How can a nanobody grip a surface that is partly greasy and partly charged? The target is a large ribosomal subunit protein with a uL6 alpha-beta domain, from Pezizomycotina fungi. Its site puts a methionine, a tryptophan and several prolines among glutamates and arginines, so a binder must cover the nonpolar atoms without stranding the polar ones. Every structure and outcome here is a model's prediction, untested by experiment.

Target sequence: MGVSEGHTAILRLVGVGYRASVERRAGKEQYPGQKFLCLKLGFTHPVEEPIPRGVTVTTPSPTRVLLEGTNREIIMSFAGTVRMWRPPEPYKGKGVFINDETIKLKQKKIK

Starting nanobody: DVQLQASGGGSVQAGGSLRLSCVASQNNIEDYLMGWYRQVPGSQRERVALIRDGYTDYAGSVEGRFTISRDNAKNSIYLQMNNLKPEDSAVYYCRAQYRGSYWGQGTQVTVSS

Co-folded model of the target and the binder:
């Protein structure tokens, strides 16, 4: 990818209590000043993903995460990694969605 | 700490296949987000394929050609790489994550034209 306009991606967190923030984590940085995307996704522990160099991550709301940078491949690599913690599921429509991703809901027939 | 041992890299002609393996020192890896990343010199590691709790995920550049799988009895994940292209040449790293994040040493994959 040559020098070009910036690229963005949005992560949408859908689920009760799901939220994200951007934090520093002393002692875990892979380079000076690295921040971490920290997510509550219904696990017994928070999810903490190191933000790669060249990607700026902000949280316009607790359920929306904005990724910005000049390298689309790195942005989408990070987005895919985060989504994998809670991929969209078809019964309640919960999960981490990238951009305008949607999911067709299923009707539960077996408890 | 989880120790990860990756293997299976090598040199192959374009169109060929390789299978990478990653063995974890810890049992019960089914709860971990595990997968493969790759890195060419001068770049950051990028996602290739991930597996967690029955879900799989692939980078667009490898979808349809690579398959990730897990064998919980052997505490291992695998990456079957088919129809390899020169742009797939990289050092491939295994990653495991639960509360912490752990990386293997990497295994070189080289695809000749």
């Amino acid at each position: 990818m040559g020098v070009s306009e910036g690229h963005t991606a949005i992560l949408r967190l859908v689920g009760v209590g799901y939220r994200a923030s951007v934090e520093r984590r002393a002692g875990k940085e892979q380079y000076p000043g690295q921040k971490f995307l920290c997510l509550k996704l219904g696990f017994t522990h928070p999810v903490e993903e190191p933000i790669p160099r060249g990607v700026t991550v902000t949280t316009p709301s607790p359920t929306r995460v904005l990724l910005e940078g000049t390298n689309r491949e790195i942005i989408m690599s990070f987005a895919g990694t985060v989504r994998m913690w809670r991929p969209p599921e078809p019964y309640k429509g919960k999960g981490v969605f990238i951009n305008d991703e949607t999911i067709k809901l299923k009707q539960k027939k077996i408890k | 700490d989880v120790q990860l041992q990756a293997s299976g890299g090598g040199s192959v002609q374009a169109g060929g296949s390789l299978r990478l393996s990653c063995v974890a020192s810890q049992n019960n890896i089914e709860d971990y987000l595990m997968g493969w990343y790759r890195q060419v010199p001068g770049s950051q590691r990028e996602r290739v394929a991930l597996i967690r709790d029955g879900y799989t995920d692939y980078a667009g550049s490898v979808e349809g050609r690579f398959t990730i799988s897990r064998d919980n009895a052997k505490n291992s994940i695998y990456l079957q790489m088919n129809n390899l292209k020169p742009e797939d040449s990289a050092v491939y790293y295994c990653r495991a994550q639960y509360r912490g994040s752990y990386w293997g040493q990497g295994t070189q994959v080289t695809v000749s034209s």

Numbering is sequential along each chain, not by an antibody scheme. Substitutions are always in the nanobody, and each round is compared with the template, the best design up to then.

Q: The nanobody's CDR2 lies across the target's Met84, Trp85 and Pro87. What does R52G/Y55L do there?

A: Predicted binding is far weaker. In the template, Arg52 rests against the target's Phe43 and Trp85 and hydrogen-bonds to the Trp85 backbone, while Tyr55 covers the target's Met84 and Pro87. The variant has no reliable docked position. Losing a long donor and an aromatic ring plausibly loosens the loop's hold, but the effects cannot be separated.

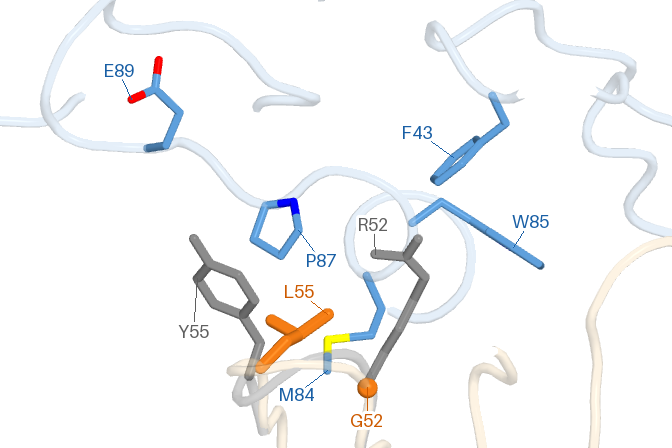
R52G/Y55L laid onto the template's pose near the target's Phe43, Met84, Trp85 and Pro87, with old side chains gray, new ones orange and target residues blue. The close-ups each come from a single predicted structure, whose polar contacts are dashed; the text goes by what most predictions agree on, which may be fewer bonds.

Q: What about Y55H/R99F, which places rings in CDR2 and CDR3?

A: The pair is computed to be unfavorable. His55 still meets the target's Met84 and Pro87, and Phe99 meets its His45 as Arg99 did. In the framework, Tyr37 loses its hydrogen bond to the target's Thr81, and Arg47 trades one to the target's Met76 backbone for one to Ser77. This suggests a small shift of the whole binder.

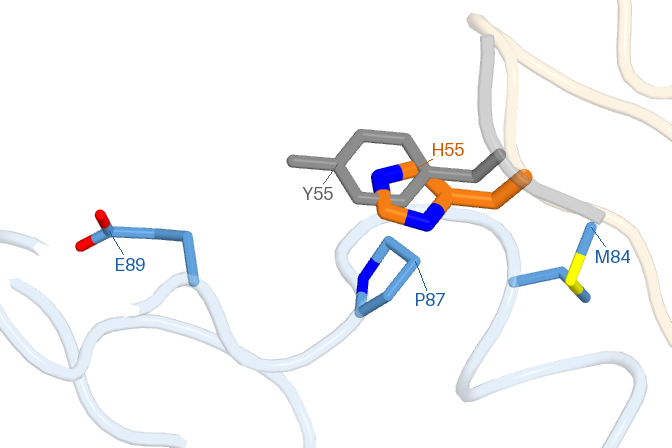
Y55H beside the target's Met84 and Pro87.

Q: How does L50Y/D57E, enlarging two CDR2 side chains, fare?

A: Predicted affinity is much lower. Leu50 sits against the target's Thr81 and Met84, and Asp57 also touches Met84, but the variant cannot be placed with confidence. Extra bulk against this helix may be hard to accommodate.

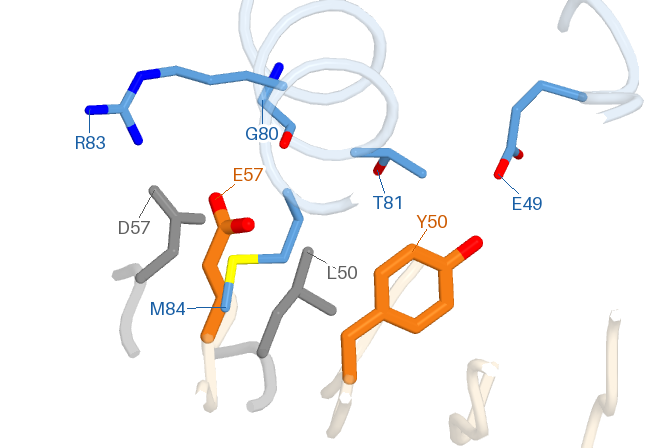
L50Y/D57E near the target's Thr81, Arg83 and Met84.

Q: And L50H/Y98A?

A: This is computed to be strongly unfavorable, leaving the binding mode uncertain. A polar ring replaces the leucine facing the target's Met84, and CDR3 loses the tyrosine ring that leans on the target's His45. Either could be responsible.

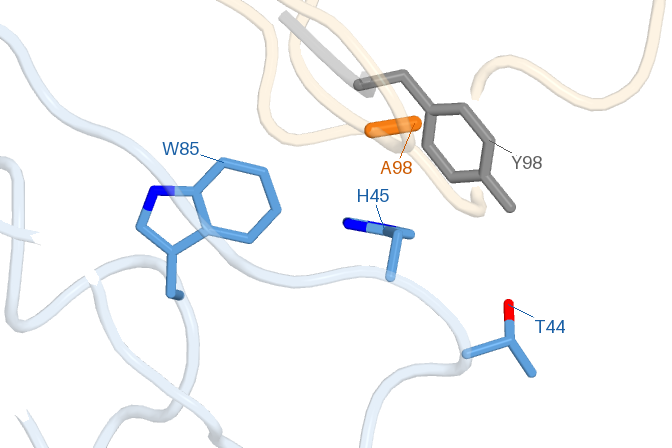
Y98A near the target's Thr44, His45 and Trp85.

Q: What follows from R99P alone, in CDR3?

A: Predicted binding weakens. Arg99 lies against the target's His45, whereas the proline variant settles into no dependable arrangement. Proline shortens the side chain and restricts the backbone, which may disturb how the loop meets that histidine.

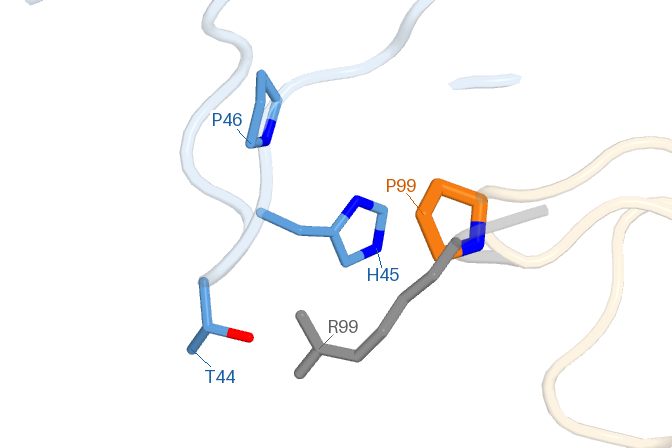
R99P near the target's His45 and Pro46.

Q: What does I51P do in CDR2?

A: Predicted affinity falls sharply, and the docking becomes unclear. Ile51 only grazes the target's Met84, so lost contact explains little. More likely, proline distorts the backbone that positions the neighboring Leu50 and Arg52.

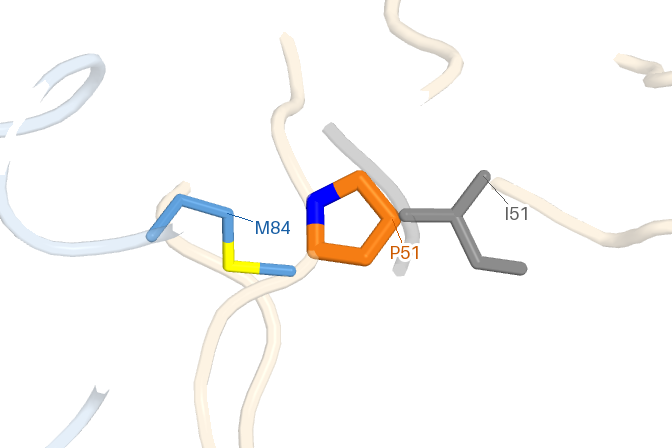
I51P laid onto the template's pose near the target's Met84.

Q: How does Y98R, exchanging a CDR3 ring for a positive charge, compare?

A: Predicted affinity is lower. Arg98 keeps the tyrosine's contact with the target's His45 and adds a hydrogen bond to it through its own backbone. However, the framework changes as it did with Y55H/R99F, including the loss of Tyr37's bond to the target's Thr81. A local gain may not repay a shift elsewhere.

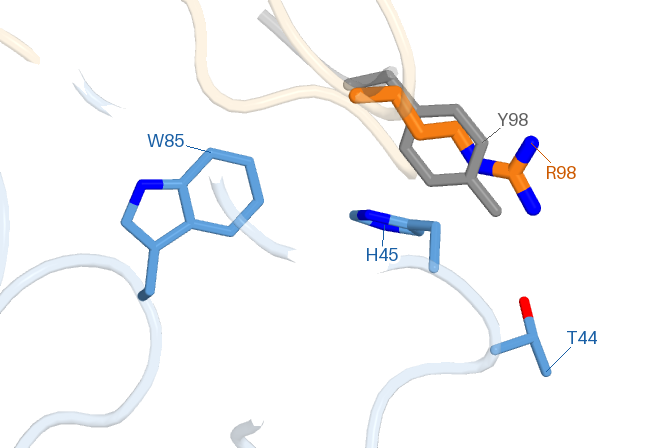
Y98R near the target's His45 and Trp85.

Q: What if L33D/L50N makes two leucines polar?

A: Predicted binding is much weaker, with no trustworthy model of the complex. Leu33, in CDR1, touches the target's Met84 and Trp85, and Leu50 shares Met84. Burying a carboxylate and an amide against those side chains would probably cost hydration with little in return.

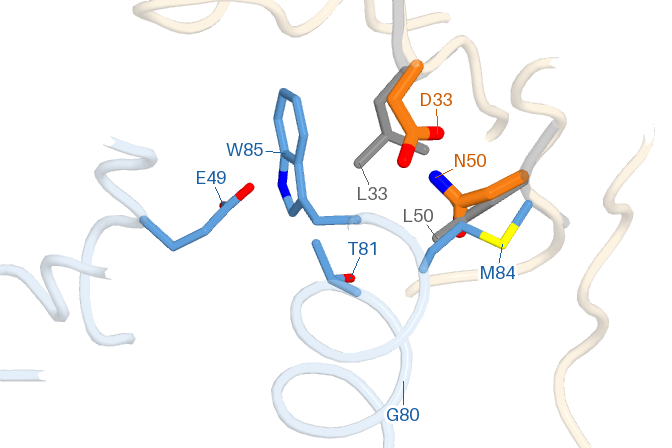
L33D/L50N laid onto the template's pose near the target's Thr81, Met84 and Trp85.

Q: What is the effect of Q97P in CDR3?

A: It is computed to be highly unfavorable. Gln97 hydrogen-bonds to the target's Glu49 and Glu48 backbone and lies against its Trp85. Proline cannot donate hydrogen bonds and may also bend the loop, which could explain why no clear pose emerges.

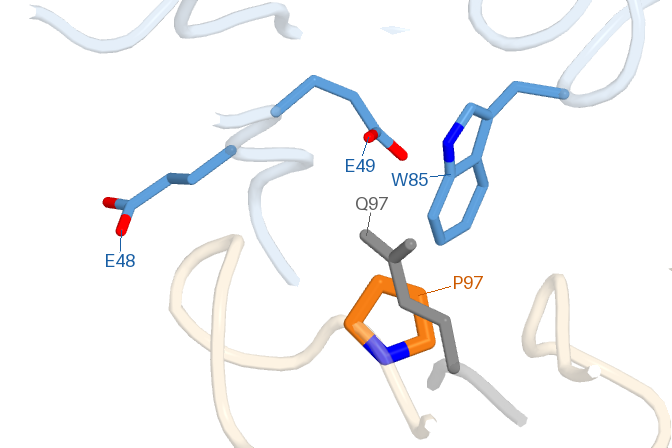
Q97P near the target's Glu48, Glu49 and Trp85.

Q: How about R52G/R99L, which removes two arginines?

A: Predicted affinity drops steeply, and the binder's placement is unresolved. Glycine cannot reach the target's Trp85 backbone as Arg52 does, and leucine offers the target's His45 a shorter, nonpolar partner. Sharing R52G with the first round casts suspicion on that substitution without isolating it.

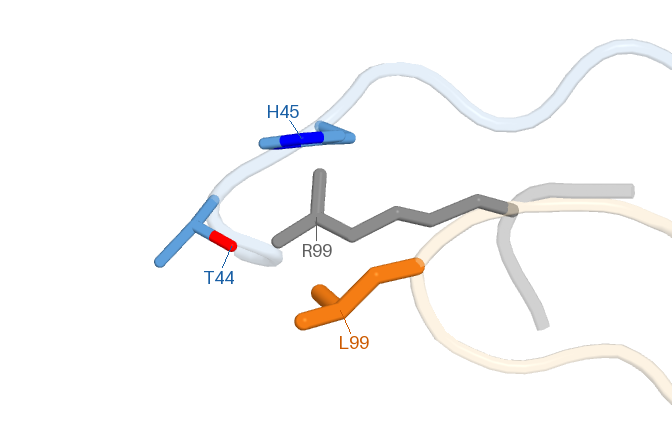
R99L near the target's Thr44 and His45.

Q: What happens with L50I/R52S?

A: Again predicted binding is far weaker, without a convincing pose. Serine can donate a hydrogen bond but is probably too short to replace Arg52 at the target's Trp85. Isoleucine also changes the shape presented to the target's Thr81 and Met84.

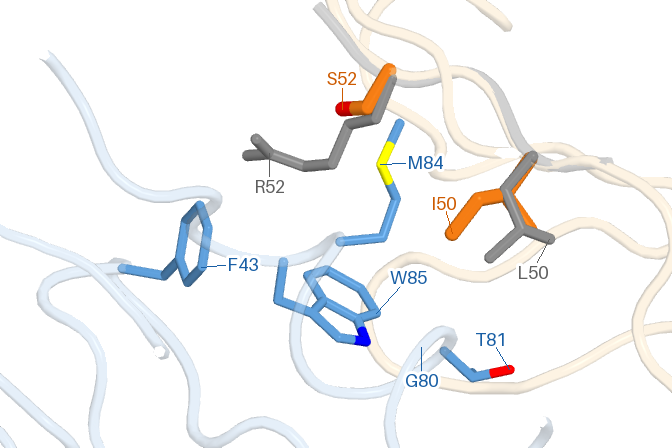
L50I/R52S laid onto the template's pose near the target's Phe43, Thr81, Met84 and Trp85.

Q: And the chemically conservative pair L50I/Y98F?

A: It is computed to be very unfavorable, and no stable docking is identified. The former contacts, Leu50 with the target's Thr81 and Met84 and Tyr98 with its His45, do not explain so large a loss. Isoleucine's branch near the backbone or the missing hydroxyl might matter.

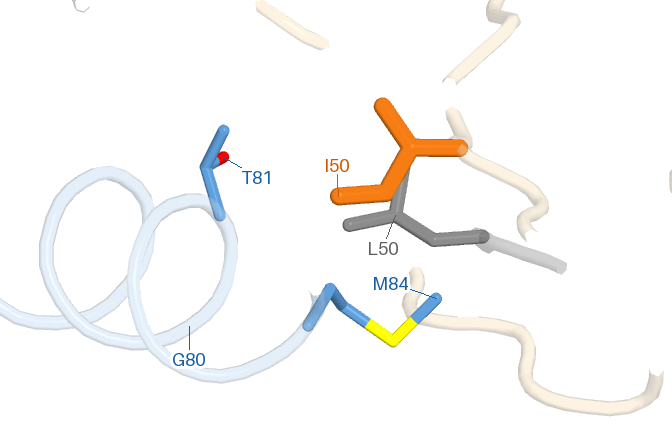
L50I near the target's Gly80, Thr81 and Met84.

Q: What does reversing a CDR2 charge with D57R do?

A: Predicted affinity is far lower, with the pose left in doubt. Asp57 touches the target's Met84, next to its Arg83. An arginine here could both crowd the helix and repel that positive neighbor.

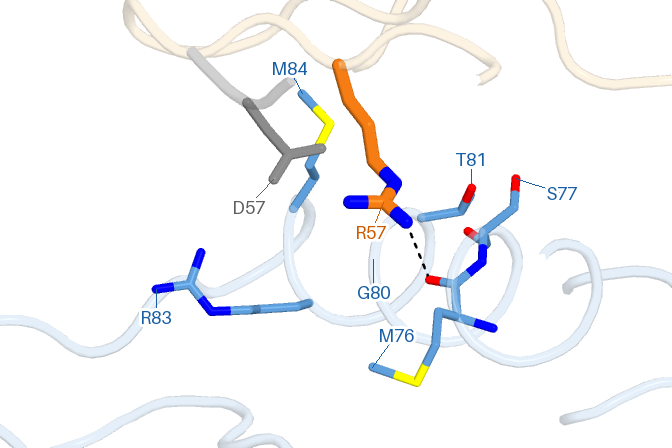
D57R near the target's Gly80, Arg83 and Met84.

Q: And D57E alone, which preserves the charge?

A: Predicted binding is also much weaker, and the complex is ill-defined. Charge alone therefore cannot explain position 57: aspartate's short reach beside the target's Met84 seems to matter. This substitution could by itself account for the L50Y/D57E result.

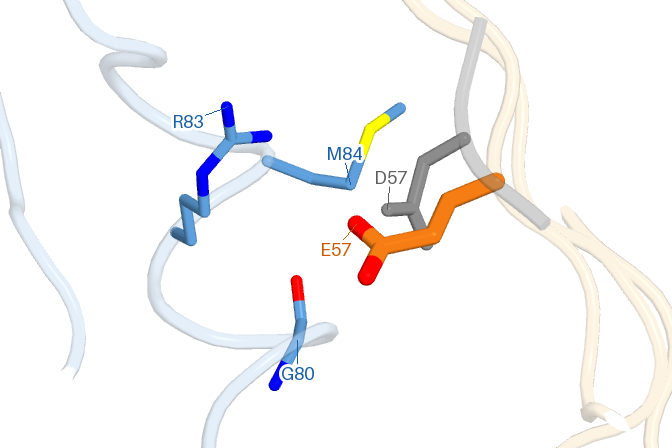
D57E near the target's Gly80, Arg83 and Met84.

Q: What comes of L33G, which deletes a CDR1 side chain?

A: Predicted affinity is much higher, and this variant becomes the template. Leu33's contacts with the target's Met84 and Trp85 vanish, and glycine makes no consistent replacement. Instead, Arg52 gains contact with the target's Met84 and Pro87, and Gln97 swaps its hydrogen bond to the target's Glu49 for one to the Thr81 backbone. Leu50 leaves the target's Thr81, and Tyr55 leaves its Met84. The leucine may have been propping the surfaces apart, so that removing it lets them reseat.

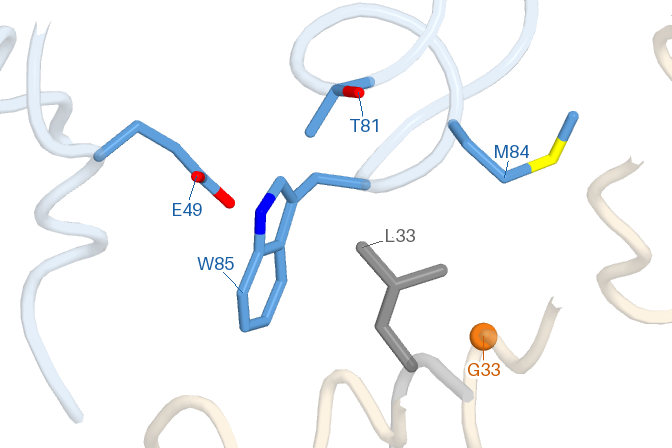
L33G near the target's Thr81, Met84 and Trp85.

Q: On the Gly33 template, what does L50G/R52K do in CDR2?

A: The pair is computed to be favorable and is carried forward. Gly50 only brushes the target's Met84, where leucine made real contact. Lys52 keeps arginine's hydrogen bond to the target's Trp85 backbone and its contact with Pro87, but gives up the bond to the Met84 backbone and the packing against Met84 and Trp85. Meanwhile, Arg47 gains contact with the target's Thr81 and Met84, and Tyr55 hydrogen-bonds to its Arg83. Trimming probably lets these neighbors move in, though neither substitution can be credited alone.

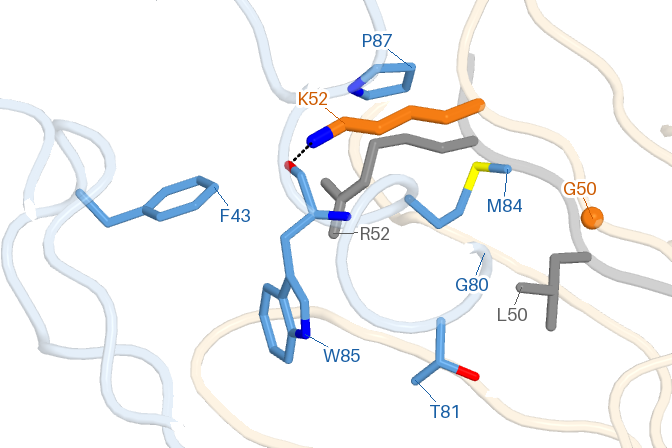
L50G/R52K near the target's Thr81, Met84, Trp85 and Pro87.

The best design overall is L33G/L50G/R52K, with a confidently modelled interface and far stronger predicted binding than the start.

Final nanobody: DVQLQASGGGSVQAGGSLRLSCVASQNNIEDYGMGWYRQVPGSQRERVAGIKDGYTDYAGSVEGRFTISRDNAKNSIYLQMNNLKPEDSAVYYCRAQYRGSYWGQGTQVTVSS

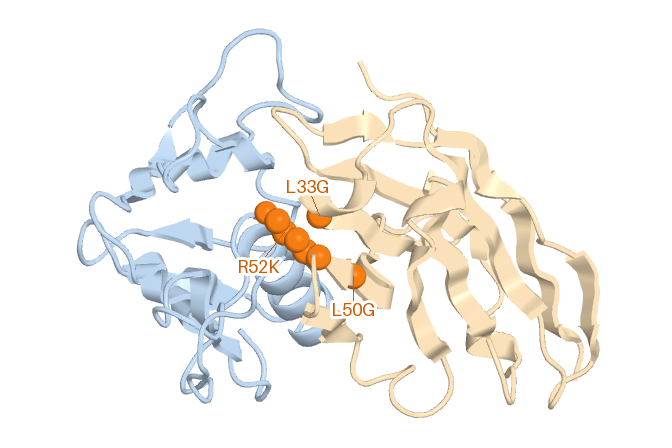
The final complex, with the target pale blue, the nanobody pale orange and the side chains that differ from the start as orange spheres.

For this target, the predictions favor room around its Met84 and Trp85, with glycine at the binder's position 33 and, together with Lys52, at position 50. Position 52 appears to need a long hydrogen-bond donor that reaches the target's Trp85 backbone. Tyr55 suits the adjoining patch, covering the target's Met84, Pro87 and Pro88 while hydrogen-bonding to its Arg83 and Glu101. Position 57 favors a short acid, which in the final design forms a salt bridge with the target's Arg83.

The framework carries contacts too: Tyr37 bonds to the target's Thr81, Gln44 meets its Pro52 and Arg53, and Arg47 lies along its helix from Ser77 to Met84. In CDR3, Arg95 pairs with the target's Glu49, Gln97 engages its Thr81 and Trp85, and Arg99 meets its His45. Of these, only positions 97 and 99 were varied.

The predictions argue against proline at the binder's positions 51, 97 and 99, arginine at 98 and longer charged side chains at 57. From paired substitutions only, they also discourage very short residues at 52, aspartate at 33, and polar, aromatic or beta-branched replacements at 50.